# Designing a nanobody against a Thalassobacter STAS/SEC14 domain-containing protein

The target is a STAS/SEC14 domain-containing protein from Thalassobacter, possibly just one domain of it.

Target sequence: MAIKYHEHATQPVFEIEVAGKITQADMDSVLPRLEAFLQRHGKVRMVEVIPTFEGFELSTIWEGIKFDVAHIRDIDRVAVVTDVGWIGGLTRALCRVSPLEIRVFDMADLEAARAWVEAP

Starting nanobody, numbered sequentially rather than by an antibody scheme: QVQLVESGGGLVQTGDSLRLSCAASGRTSNTYLSGWFRQAPGKERELVAAIIVDSGEAYYADFAKGRFTISRDNAKNMLYLRMSSLKPEDTAVYYCAAMVVRRDGDDYSATDYWGQGTQVTVSS

In silico complex, binder last:
Amino acid sequence: MAIKYHEHATQPVFEIEVAGKITQADMDSVLPRLEAFLQRHGKVRMVEVIPTFEGFELSTIWEGIKFDVAHIRDIDRVAVVTDVGWIGGLTRALCRVSPLEIRVFDMADLEAARAWVEAP
Amino acid sequence: QVQLVESGGGLVQTGDSLRLSCAASGRTSNTYLSGWFRQAPGKERELVAAIIVDSGEAYYADFAKGRFTISRDNAKNMLYLRMSSLKPEDTAVYYCAAMVVRRDGDDYSATDYWGQGTQVTVSS
Repeated sequence: MAIKYHEHATQPVFEIEVAGKITQADMDSVLPRLEAFLQRHGKVRMVEVIPTFEGFELSTIWEGIKFDVAHIRDIDRVAVVTDVGWIGGLTRALCRVSPLEIRVFDMADLEAARAWVEAP
Repeated sequence: QVQLVESGGGLVQTGDSLRLSCAASGRTSNTYLSGWFRQAPGKERELVAAIIVDSGEAYYADFAKGRFTISRDNAKNMLYLRMSSLKPEDTAVYYCAAMVVRRDGDDYSATDYWGQGTQVTVSS
């Protein structure tokens, strides 16, 4: 499975790790849990961890962006954690169509990313 | 509200080059991402290449790197895919796609628009 999902214990923070090719089955496994999390908290923050980009993940990013846009009002802060340079370009383009606060962190700064999304 | 029309497909031989074109019309001003997908018989549709409309930055599937080039002429609302060093495994229907992001009140949406597809067949 190319998506790992978890919720932070005490903060309304949703964290996913994306690795490899994401399938429809991966999306079907995560969406209900995210929707339940959103319903419980209303407004949430997200950490998206992309440690590598391999194979044909580009189509997965296309669908991922659509998902993010559809839920933009439910998310007020996103940390994108990745050493994959072109993801920064896609992230900046999304910032132009979105009011949410997005920052990109290197993989070495994962803990700083988590602290940032949890900060008031 | 976006119409996409592909052209330029056809039958070619291994090693040939081919340029696909996609004309976009309608309400294109909020297009965020444009791209080419392909689907071979019995296979899932897969992204070939994508381009961010605003920056012009392009991204490629591994099989396309070094052989295919995506480009966009924003003034003409044209998207191109130049394919070189074609192989029989590149045989597929190629689709132009656009992701349009809109704000509707306080909500945002992303909608994909698709062309009809153009057949590319590469003979050995």

Every structure and outcome here comes from computation, not measurement.

## 1. I52V

The starting design is our first reference. Its Ile52, in CDR2, packs against the target's Leu90 and Ala93. Would you call I52V a gain or a loss for binding?

Prediction: seemingly neither, so the reference stays. Valine only grazes those residues, suggesting that isoleucine's packing contributes little.

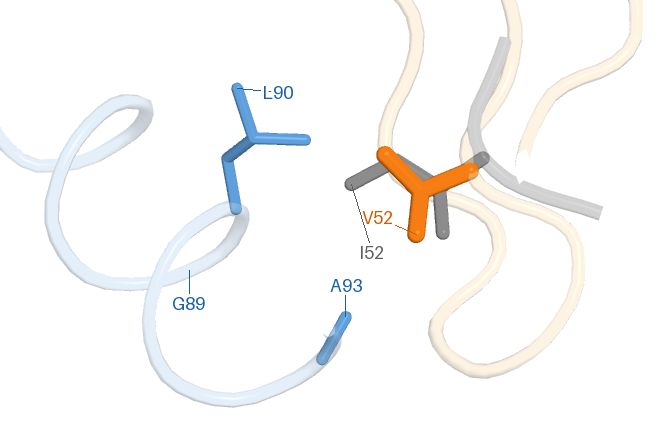
I52V near the target's Gly89, Leu90 and Ala93, with the old side chain gray, the new one orange and target residues blue. In every panel, a dashed line is a polar contact in that particular model; the text follows the consensus of the predictions, so the two can differ.

## 2. A110L

The binder's Ala110, in CDR3, rests against Lys66 and Val69 on a target helix. How does A110L look for binding?

Prediction: poor; binding deteriorates, and we keep alanine. The mutant has no reliable pose, probably because branched leucine needs more room than the helix leaves.

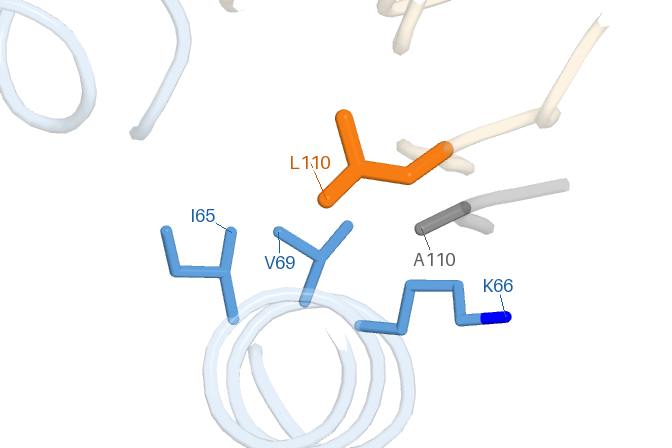
A110L with the target's Ile65, Lys66 and Val69.

## 3. I52T

Return to the binder's Ile52, packed against the target's Leu90 and Ala93. A quick check on I52T: gain, loss or wash?

Prediction: gain, and this mutant becomes the reference. Like valine, threonine only brushes those residues. The two are similar in shape, so the hydroxyl may be what helps, perhaps by suiting a partly exposed site.

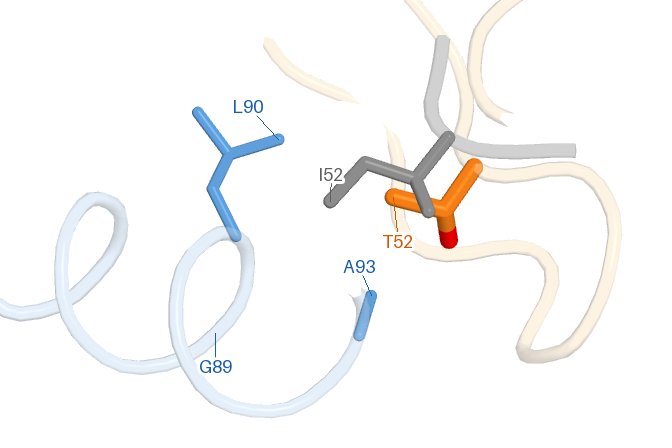
I52T beside the target's Gly89, Leu90 and Ala93.

## 4. T52Y/A98M/Y108K/D112K

The binder's Thr52 grazes the target's Leu90 and Ala93, and its Ala98 grazes Trp62. In CDR3, Tyr108 packs on the target's Ile72, Ser98 and Pro99, while Asp112 hydrogen-bonds to Trp62 and forms a salt bridge with Lys66. Is T52Y/A98M/Y108K/D112K a gain or a loss, in your view?

Prediction: seemingly a large loss, and the reference stands. No dependable pose emerges. Losing an aromatic ring and placing positive charge by the target's Lys66 are plausible causes, but we cannot separate the mutations.

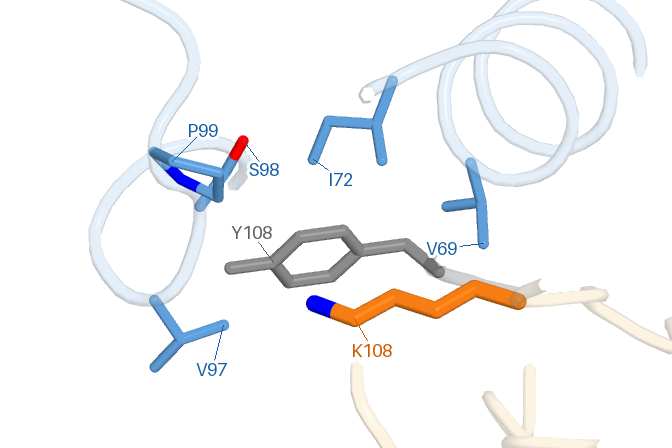
Y108K with the target's Val69, Ile72, Val97, Ser98 and Pro99.

## 5. A98L

The binder's Ala98, at the base of CDR3, hardly reaches the target's Trp62. What do you expect from A98L?

Prediction: binding is essentially unchanged, so alanine stays. Leucine makes just as little contact, although the binder's Tyr32 picks up the target's Val97. This side chain probably points away from the interface.

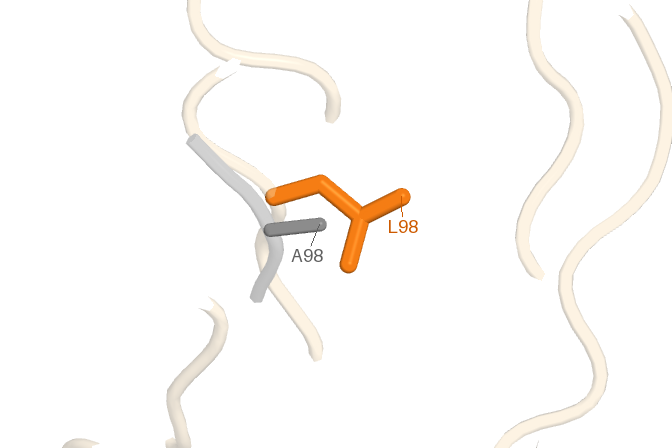
A98L, with no target residue close enough to be drawn.

## 6. G35K

The binder's Gly35, in CDR1, lies at the edge of contact with the target's Trp62. Is G35K a gain, a loss or a wash?

Prediction: a large loss, and we keep glycine. The mutant cannot be placed with confidence. A long, charged side chain may fill space that the target's tryptophan needs.

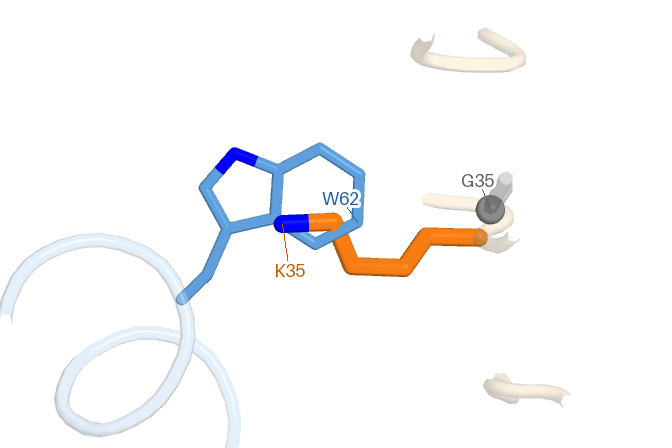
G35K, laid onto the earlier design's pose, with the target's Trp62.

## 7. D112L

The binder's Asp112 packs on the target's Trp62 and Lys66, hydrogen-bonding to the first and pairing charges with the second. It also sits near the target's like-charged Glu63. Would you expect D112L to help or hurt?

Prediction: it seems to hurt badly, so the reference holds. There is no trustworthy pose. Leucine removes the repulsion but can form neither polar interaction, which suggests that this site prefers a polar side chain.

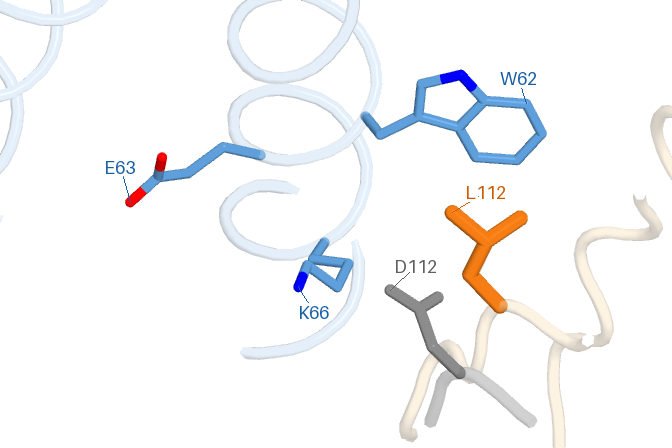
D112L with the target's Trp62, Glu63 and Lys66.

## 8. Y59H

The binder's Tyr59, in CDR2, lies against the target's Trp86 and Leu90. How does Y59H look?

Prediction: unremarkable, with binding about the same; tyrosine stays. Histidine keeps the target's Trp86 and trades Leu90 for Leu58. The binder's Asp54 and Val101 also gain packing on the target's Arg96 and Val97, respectively. A smaller ring apparently serves about as well.

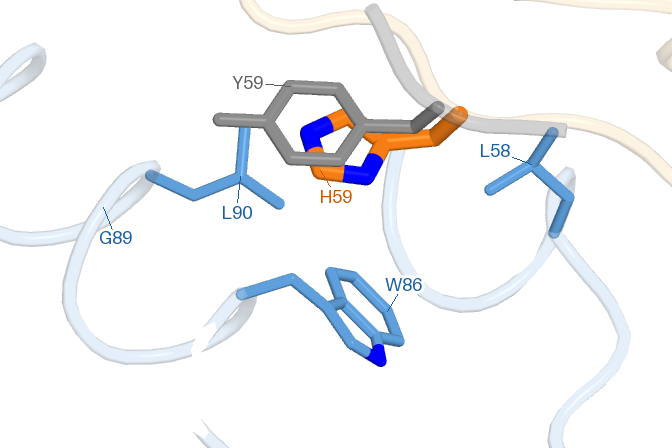
Y59H among the target's Leu58, Trp86, Gly89 and Leu90.

## 9. A110K

Consider again the binder's Ala110, against the target's Lys66 and Val69. Gain, loss or wash for A110K?

Prediction: a large loss, so alanine remains. No reliable pose is found. Both leucine and lysine fare worse here, pointing to limited space, and lysine may also be repelled by the target's Lys66.

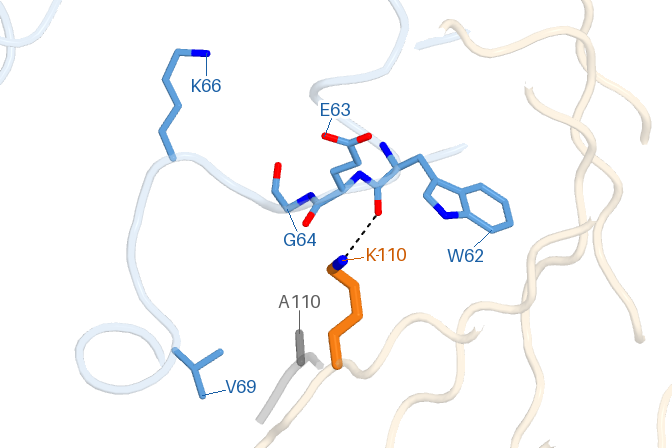
A110K with the target's Trp62, Glu63, Gly64, Lys66 and Val69.

## 10. A98M/M99D/V101H/Y108I

All these mutations lie in CDR3. Ala98 skims the target's Trp62, while Met99 packs on Trp62, Ile65 and Lys66. The binder's Val101 meets the target's Val69, and its Tyr108 covers Ile72, Ser98 and Pro99. Would you judge A98M/M99D/V101H/Y108I a gain or a loss?

Prediction: seemingly a heavy loss, leaving the reference in place. The pose is too uncertain to read. Polar groups facing a largely hydrophobic surface may be costly, though no single mutation can be blamed.

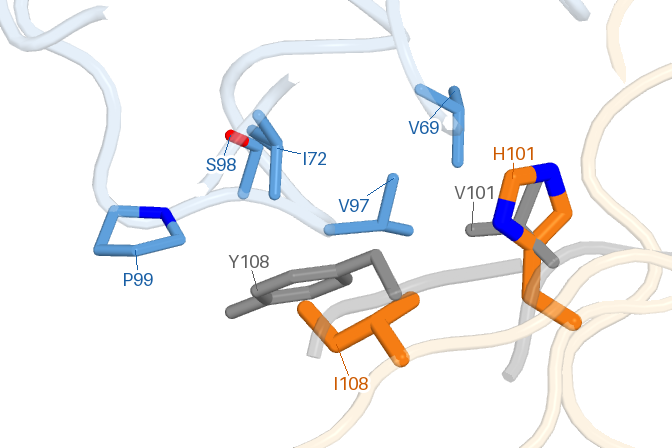
Y108I and V101H, laid onto the earlier design's pose, with the target's Val69, Ile72, Val97, Ser98 and Pro99.

## 11. Y32F

The binder's Tyr32, in CDR1, packs on the target's Ile65, Ala93 and Leu94 and hydrogen-bonds to the backbone of Leu90. How should Y32F affect binding?

Prediction: promising; binding improves, and we have a new reference. Phenylalanine gives up the hydrogen bond, keeps the packing and adds the target's Val97. The binder's Ser55 also gains a hydrogen bond to the target's Arg96. This hydrophobic patch seems to prefer a ring without a hydroxyl.

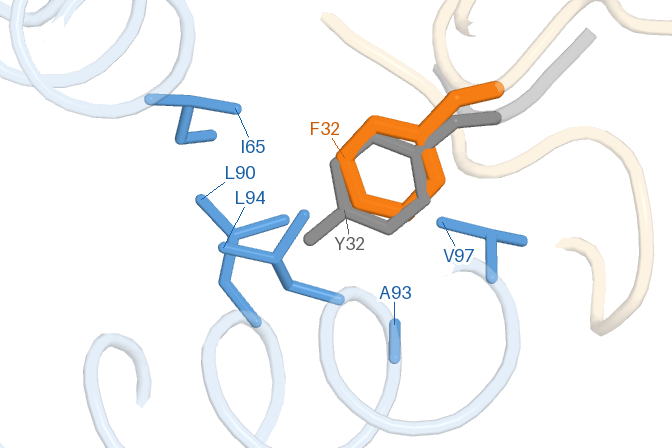
Y32F among the target's Ile65, Leu90, Ala93, Leu94 and Val97.

## 12. T52N

The binder's Thr52 makes only glancing contact with the target's Leu90 and Ala93. Your call on T52N: gain, loss or wash?

Prediction: gain, and it becomes the reference. Asparagine's contact is equally light, while the binder's Leu33 loses the target's Leu90 and its Ser55 loses the bond to Arg96. The contacts do not explain the gain, although a small polar residue again does well here.

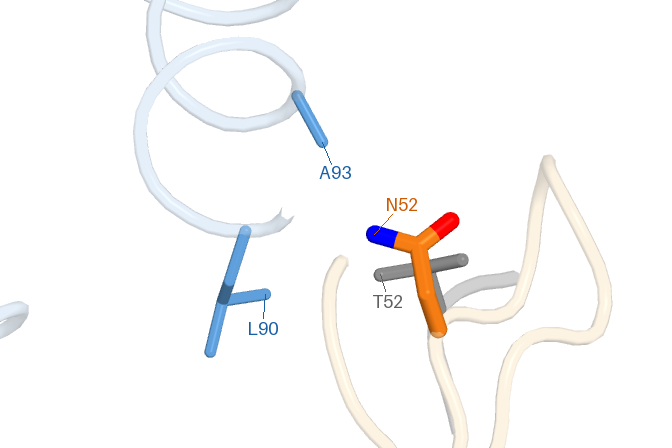
T52N beside the target's Leu90 and Ala93.

## 13. D54E/E57D/M99W/D112Q

In CDR2, Asp54 now has no steady partner and Glu57 grazes the target's Trp86. In CDR3, Met99 packs on the target's Trp62, Ile65 and Lys66, and Asp112 retains its bonds to Trp62 and Lys66, near Glu63. Does D54E/E57D/M99W/D112Q strike you as a gain or a loss?

Prediction: seemingly a gain, and the whole set enters the reference. The pose shifts. The binder's Glu54 forms a salt bridge with the target's Arg96, and its Asp57 makes a backbone hydrogen bond with Trp86. Its Trp99 packs on the target's Leu58 and Trp62. Its Gln112 keeps the packing on Trp62 but sheds the hydrogen bond, the salt bridge and the repulsion.

In CDR1, Phe32 exchanges the target's Ile65, Ala93 and Val97 for Trp62, and Leu33 gains the target's Leu58 and Trp86. Better aromatic packing and charge placement may both contribute, but the credit belongs to the set.

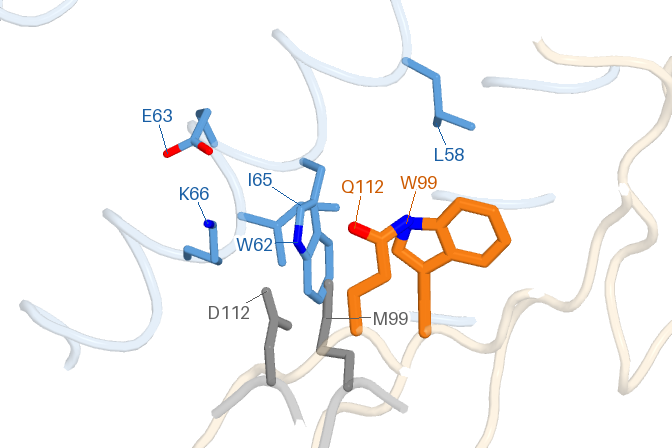
M99W and D112Q with the target's Leu58, Trp62, Glu63, Ile65 and Lys66.

## 14. D106V

The binder's Asp106, in CDR3, makes a backbone hydrogen bond with the target's Arg73. How does D106V look for binding?

Prediction: very poor; binding deteriorates sharply, and aspartate stays. No convincing pose remains. A backbone bond alone does not explain this, but branched valine may distort the loop, or the negative charge near arginine may matter.

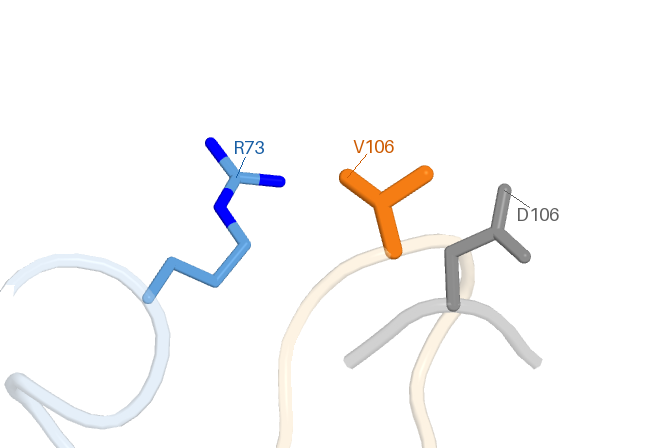
D106V with the target's Arg73.

## 15. S109R

The binder's Ser109, also in CDR3, just brushes the target's Val69. Is S109R a gain, a loss or a wash?

Prediction: gain, and the mutant becomes the reference. Arginine itself still only brushes Val69. However, the binder's Phe32 regains the target's Ala93 and Val97 and its Val101 packs on Val69, while its Leu47 loses the target's Phe53. The benefit is probably indirect, perhaps through how the loop settles.

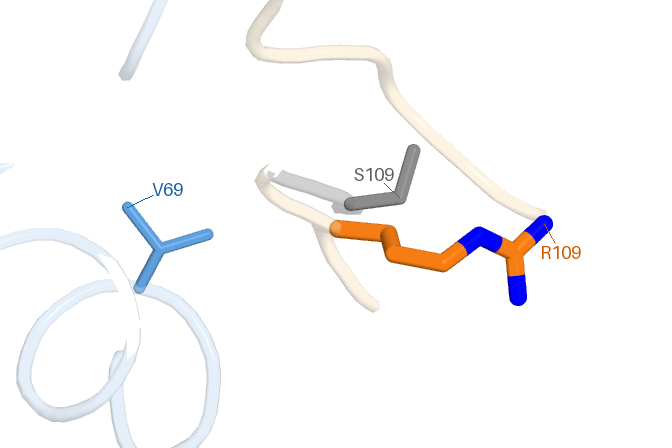
S109R near the target's Val69.

## What does this target want from a binder?

The best design carries Y32F/I52N/D54E/E57D/M99W/S109R/D112Q. It has a confidently modelled interface and is predicted to bind far better than the starting nanobody.

Final sequence: QVQLVESGGGLVQTGDSLRLSCAASGRTSNTFLSGWFRQAPGKERELVAAINVESGDAYYADFAKGRFTISRDNAKNMLYLRMSSLKPEDTAVYYCAAWVVRRDGDDYRATQYWGQGTQVTVSS

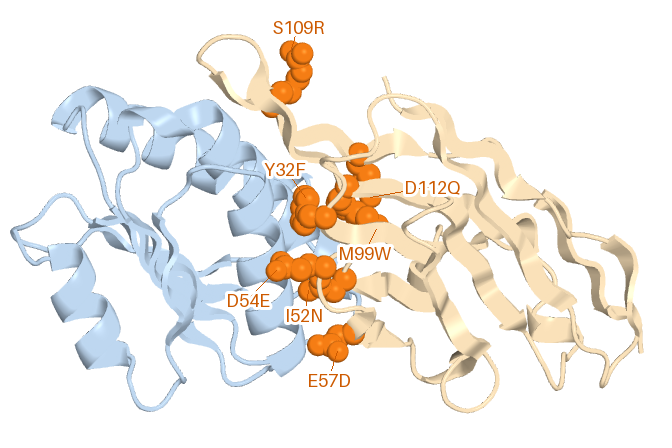
The final complex, with the target pale blue, the binder pale orange and side chains that differ from the start as orange spheres.

The predictions favor hydrophobic side chains against the target's helices. The binder's Phe32 covers the target's Trp62, Leu90, Ala93, Leu94 and Val97, while its Leu33 meets Leu58, Trp86 and Leu90. In CDR3, Trp99 packs on the target's Leu58 and Trp62, Val101 on Val69 and Val97, and Tyr108 on Ile72 and Pro99. A ring at binder position 59 lies against the target's Trp86.

Around this core, they favor polar residues. The binder's Asn52 now hydrogen-bonds to the backbone of the target's Gly89, and its Gln112 rests on Trp62. Its acidic Glu54 and Asp106 are retained toward the target's Arg96 and Arg73, while its Glu44 and Asp107 form salt bridges with the target's Lys21 and Arg73. Arginine is preferred over serine at binder position 109, despite little direct contact.

Finally, the predictions favor keeping the binder's Gly35 and Ala110 small, avoiding lysine at either, and avoiding hydrophobic replacements such as valine at 106 or leucine at 112.